Our target is a 4-vinyl reductase (4VR) domain-containing protein from Chloroflexota, or possibly just one domain of it.

The target sequence: MSTTINEQQIRDLIQSHSVLLARDGLATLYENIFKMAGFGLGGILYNAGKKAGEQGVAILQNELGLSGEDLLRAALIGFNHSGWGQAELERTDGTLRVHVYNSALAGTMQSKKPVCHPIAGYMAGFLEAALGRSVKVRETACVASGSDHCIFEVD

The starting design, a 93-residue minibinder: SKKLRKRAKKFLKELKKVLEEHGFDDVAEELEDEDEREIMIKFLVKNGEKGFAAIEALMAEIEEGGKKKFSNNDVLLKILAIQATLDAEAAAQ

In silico complex, binder last:
């Protein structure tokens, strides 16, 4: 049992570093951004997410003193209370997958390709900062593409 | 045009090579994705010589400045802006 993680502290931290947006408003904004479709849009959105993930590590480390597995657990708690979706980790045969249910980004979109670029980027930026090595995250299944939930593979 | 599509495909292989040679591997990887590549092919076919010329000018900037002047994100933004500008001009015609 870890006594360094307090869900209320995570919720308070989210509240102090966040603004409230209605899920339908966020989804509409994202869908409209996606209608500007062109080469490179996904990469730009991934990179924006990556910057946010780096900042997320810094907040957790500086304000809560977290490291290692406690940092990852706090990130999951934060994600699951943020309204972006519900994340579950799968660690199998040295592979890390993140399952995201009820994505705030993908739930109202239809695309032949995965669309949750900022979420994938956030995971990559967070993990790069936390692990100190290059990390790529690929969304390999997406609600917008017909899957029942989104799956992200960490390389 | 089938001739323009062939030209566009060959041109994008050249763009990918320039990106890789100057350290823009993230951008080059976007061109490995079949659907992303198709977006660029359609853009080039739609805009013809103006499209090719705009991307050629960008390649020249990349060759001159490289990673000293641009990030991967800067290059992605430049390509997206070129697409938006020329597609808007084509629609106005």

The target's site includes a loop, A37 through G40, which carries the aromatic F39. Nearby helices contribute M36, L41, G43, I44 and N47, while K113 sits in another loop and K136 on a strand. The binder meets them with helices 2, 3 and 5. Every structure and outcome here is a model's prediction, untested by experiment.

We begin on binder helix 5 with N73→Y, L77→Y and Q83→V. N73 hydrogen-bonds to target N47, L77 touches target I44, and Q83 lies against target G38 and F39, hydrogen-bonding to the F39 backbone. Predicted binding is reduced, so we keep the starting design. Both tyrosines touch the target, but V83 loses contact, and the hydrogen bonds from positions 73 and 83 disappear, a plausible cost.

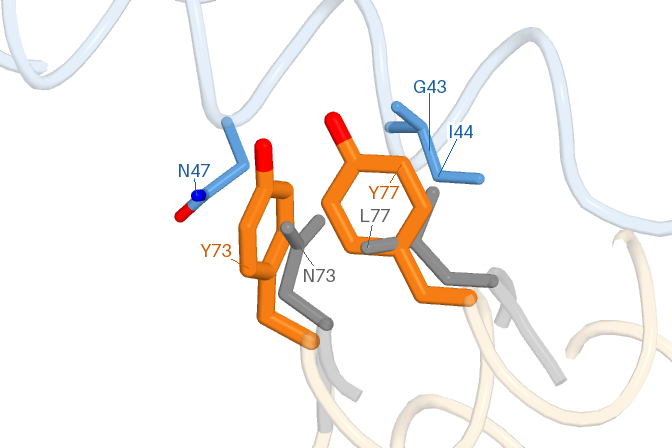
N73→Y and L77→Y near target G43, I44 and N47, with old side chains gray, new ones orange and target residues blue. Only one of the repeated predictions is pictured each time, with dashes for its possible hydrogen bonds; the text follows the consensus of the predictions, so the two can differ.

Next come E30→Q and L31→E in helix 2, with I39→T in helix 3. All three original residues touch target F39, and binder I39 also meets target G38. This candidate ranks far lower, with no reliable bound arrangement. Polar replacements for leucine and isoleucine probably make a poor home for an aromatic ring.

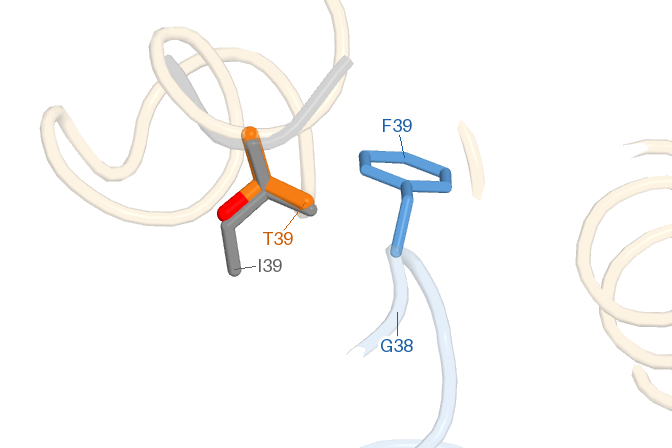
I39→T beside target G38 and F39.

Now consider L15→F, L76→Y and L80→F. L15, in helix 1, makes no lasting target contact. On helix 5, L76 touches target G43 and I44, and L80 touches target G38 and I44. Predicted binding is improved, and this becomes the best design so far. Y76 additionally reaches target G40, F80 adds target M36 and L41, and F15 stays off the interface. Larger rings may cover this nonpolar surface better, though we cannot yet divide the credit.

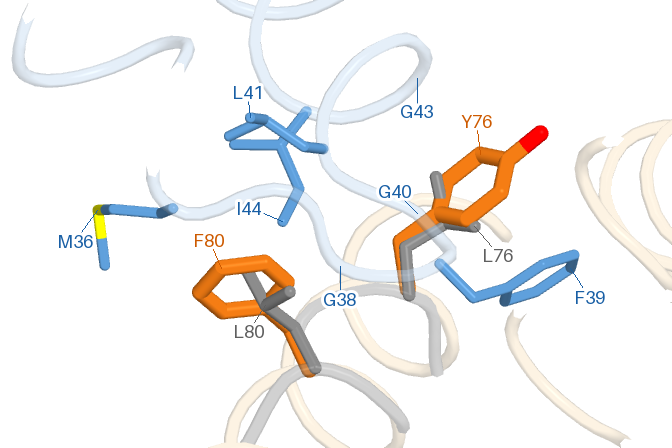
L80→F and L76→Y against target M36, G38 through L41, G43 and I44.

On that design, Q83→H replaces the glutamine bonded to the target's F39 backbone. The predicted effect is strongly negative. Histidine only grazes target G38 and F39, and the bond is gone. A rigid ring probably cannot place a polar group where the flexible glutamine does.

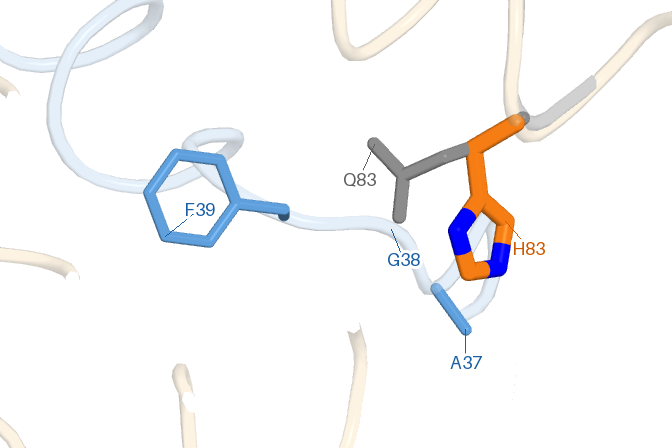
Q83→H beside target A37, G38 and F39.

E30→G removes a binder side chain that rests against target F39. The candidate ranks much lower. Glycine keeps only a faint contact with the ring, and since it tends to destabilize helices, it may also loosen helix 2.

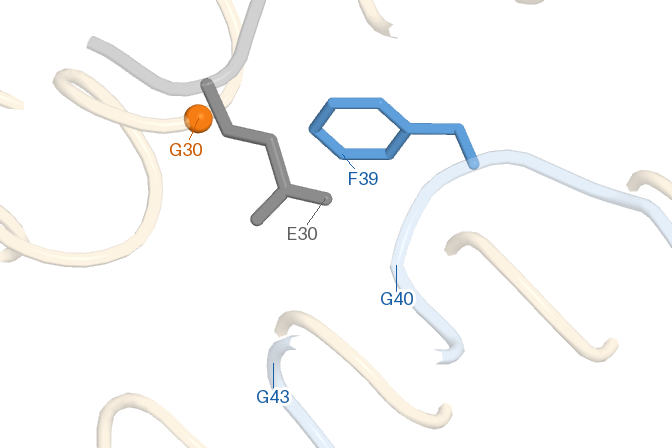
E30→G near target F39, G40 and G43.

One position along, L31→R exchanges another neighbor of target F39 for arginine. Predicted binding is sharply reduced, and the complex becomes uncertain. Together with the earlier glutamate, this suggests that the position tolerates neither charge.

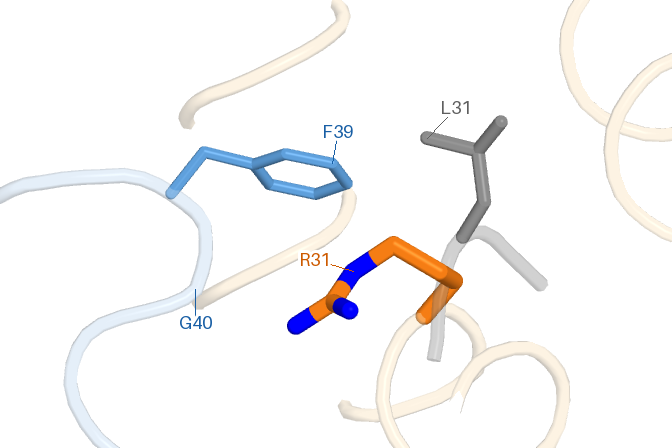
L31→R near target F39 and G40.

F80→H changes the binder ring that meets target M36, G38, L41 and I44. Here the predicted effect is negative. Histidine holds no lasting contact with the target, so aromaticity alone seems insufficient: this patch probably needs a hydrophobic partner.

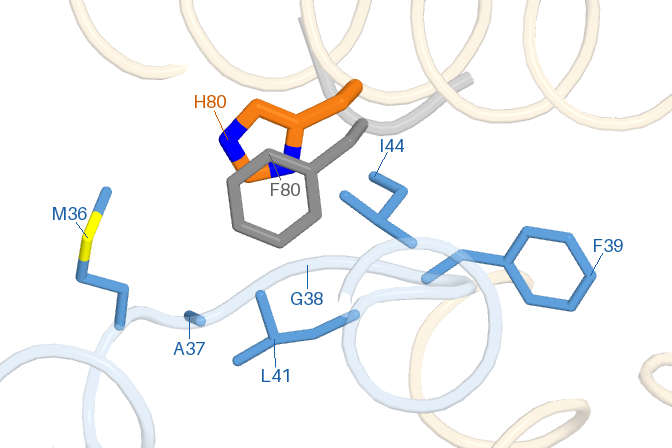
F80→H facing target M36 through F39, L41 and I44.

The next candidate combines D33→G, I79→M and Q83→Y. D33, in a binder loop, forms a salt bridge with target K113, while I79 and Q83 both touch target F39. It ranks far lower and cannot be placed on the target with confidence. Losing Q83 may be enough to explain this, although removing the acid could contribute.

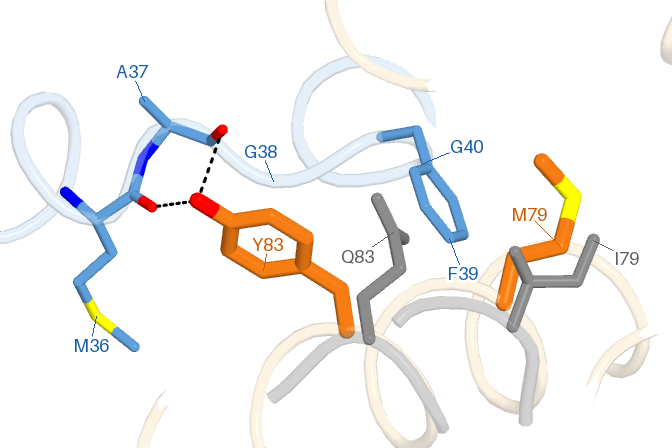
Q83→Y and I79→M beside target M36 through G40.

Then we have E29→A, E36→Q and Q83→F. Binder E29 pairs with target K136, and binder E36 and Q83 touch target F39. Predicted binding is greatly reduced. Q36 keeps its contact and hydrogen-bonds to the target's G40 backbone, but the K136 bridge from position 29 vanishes, F83 merely brushes F39, and binder F80 loses target G38 and L41. The new bond apparently cannot offset these losses.

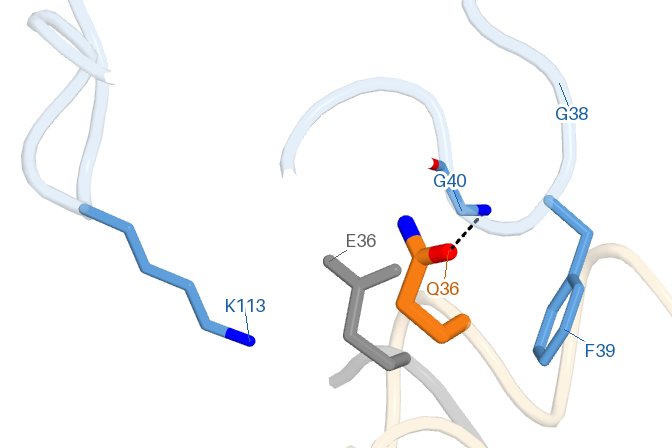
E36→Q near target G38, F39, G40 and K113.

E29→A appears again, now with I39→T and M40→N. E29 is the partner of target K136, and binder I39 and M40 contact target F39 from helix 3. The predicted effect is heavily negative, leaving no dependable binding geometry. Smaller, polar residues likely weaken the hydrophobic surroundings of F39, but the missing acid is another possible cause.

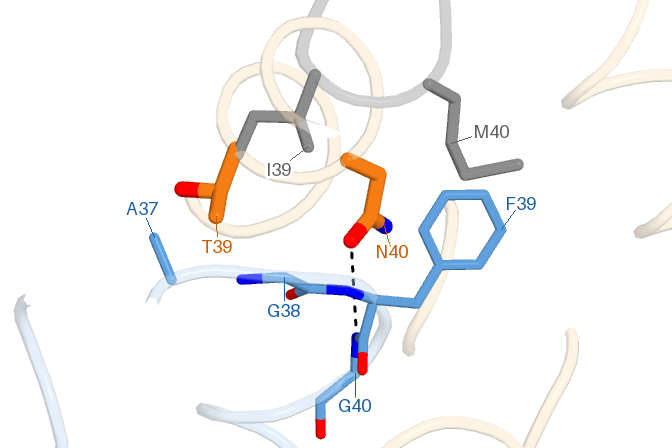
I39→T and M40→N beside target A37 through G40.

With Y76→L, we reverse an earlier substitution, removing the tyrosine that covers target G40, G43 and I44. Predicted binding is essentially unchanged, and Y76 stays. Leucine retains G43 and I44, so the extra reach appears dispensable. That points toward F80 as the source of the earlier gain, although F15 is never tested alone.

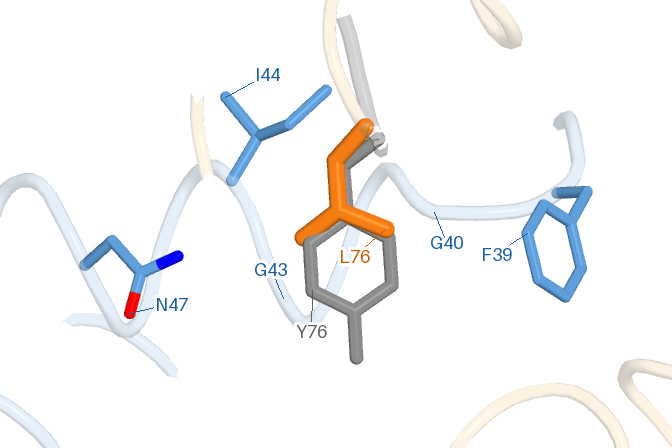
Y76→L near target F39, G40, G43, I44 and N47.

Now take E29→K, E30→I and F80→L. The original residues meet target K136, target F39 and the patch around target L41 and I44, respectively. This candidate ranks far lower, without a trustworthy complex. K29 could repel K136, and leucine made fewer contacts at position 80 in the starting design, but we cannot separate the effects.

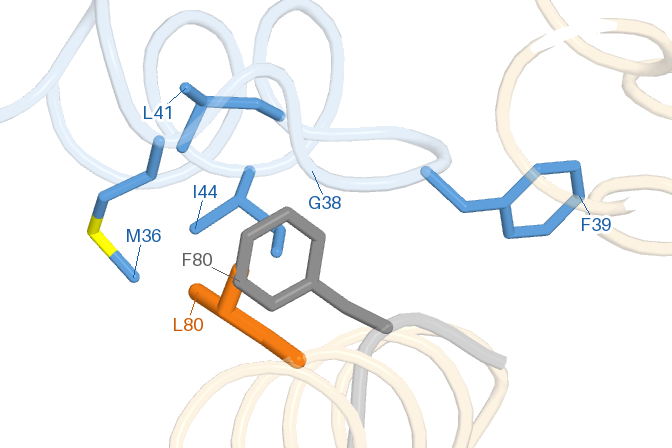
F80→L facing target M36, G38, F39, L41 and I44.

V27→T, L31→Q and L77→H alter three hydrophobic residues. In the best design so far, V27 and L31 touch target F39, and L77 touches target I44. Predicted binding is reduced. Each replacement keeps its partner, though binder F80 loses target L41. Touching is apparently not enough, perhaps because burying polar groups against nonpolar ones carries a cost.

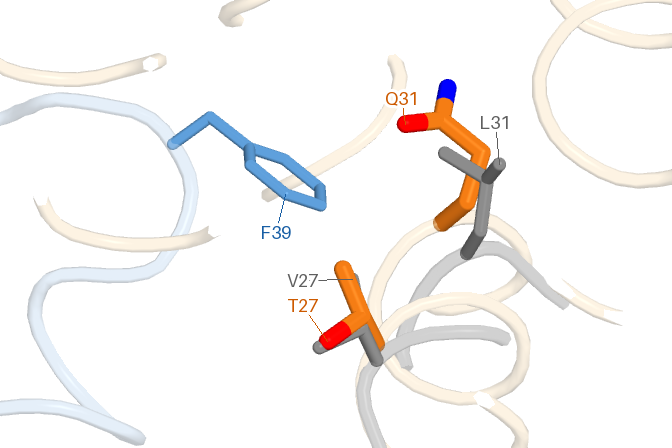
L31→Q and V27→T around target F39.

A84→K changes an alanine on helix 5 that has no lasting contact with the target. The predicted effect is positive, and we carry the substitution forward. Lysine hydrogen-bonds to the backbone of target M36 and A37. These residues lie where a helix gives way to the loop, and free carbonyl oxygens there would suit a long, positively charged donor.

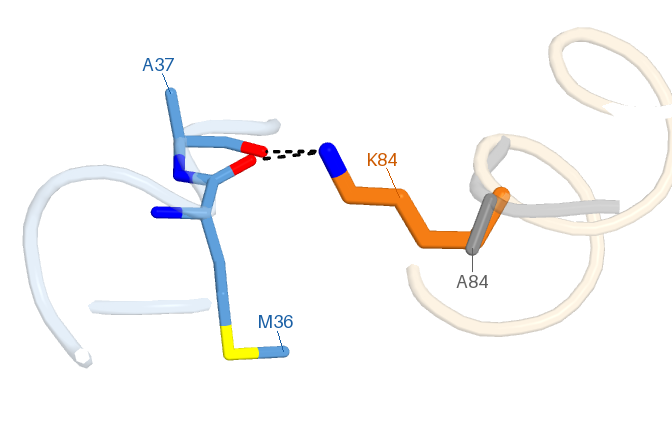
A84→K beside target M36 and A37.

To that design we add E30→D, L44→F and L77→I. E30 touches target F39, L77 touches target I44, and binder L44, in helix 3, sits off the interface. The candidate ranks higher and is kept. D30 and I77 retain the same partners, and F44 makes no lasting target contact. Meanwhile binder E36 loses a salt bridge to target K113, and binder F80 loses target M36, so the contacts do not explain the gain.

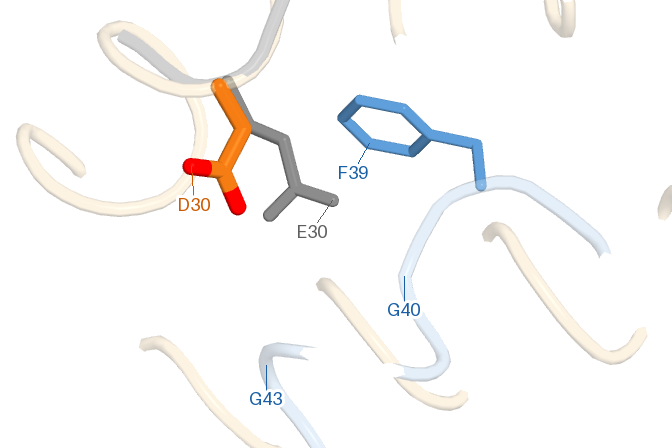
E30→D near target F39, G40 and G43.

This is the best design overall. It carries L15→F, E30→D, L44→F, L76→Y, L77→I, L80→F and A84→K, has a confidently predicted interface, and ranks far higher than the start.

The final sequence: SKKLRKRAKKFLKEFKKVLEEHGFDDVAEDLEDEDEREIMIKFFVKNGEKGFAAIEALMAEIEEGGKKKFSNNDVYIKIFAIQKTLDAEAAAQ

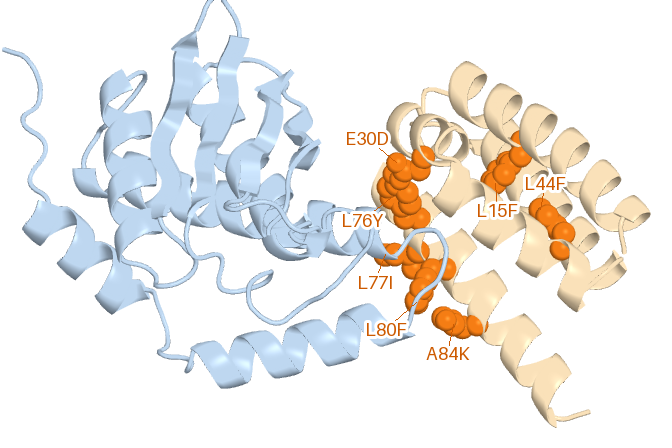
The final complex, with the target pale blue, the binder pale orange and side chains that differ from the start shown as orange spheres.

So what does this target want? The predictions favor a largely hydrophobic enclosure for its F39, built from binder V27, L31, I39, M40 and I79, with D30 and E36 alongside. On helix 5, they favor phenylalanine at 80 against target G38, L41 and I44, an aliphatic residue at 77, and tyrosine or leucine at 76. Glutamine at 83 and lysine at 84 supply hydrogen bonds to the target's backbone.

The best design also keeps N73 against target N47, D26 and E29 against target K136, and D33 and D35 against target K113, though none of these is tested alone. The predictions argue against replacing Q83, putting glycine at 30 or histidine at 80, and introducing polar or charged residues at the hydrophobic positions around target F39.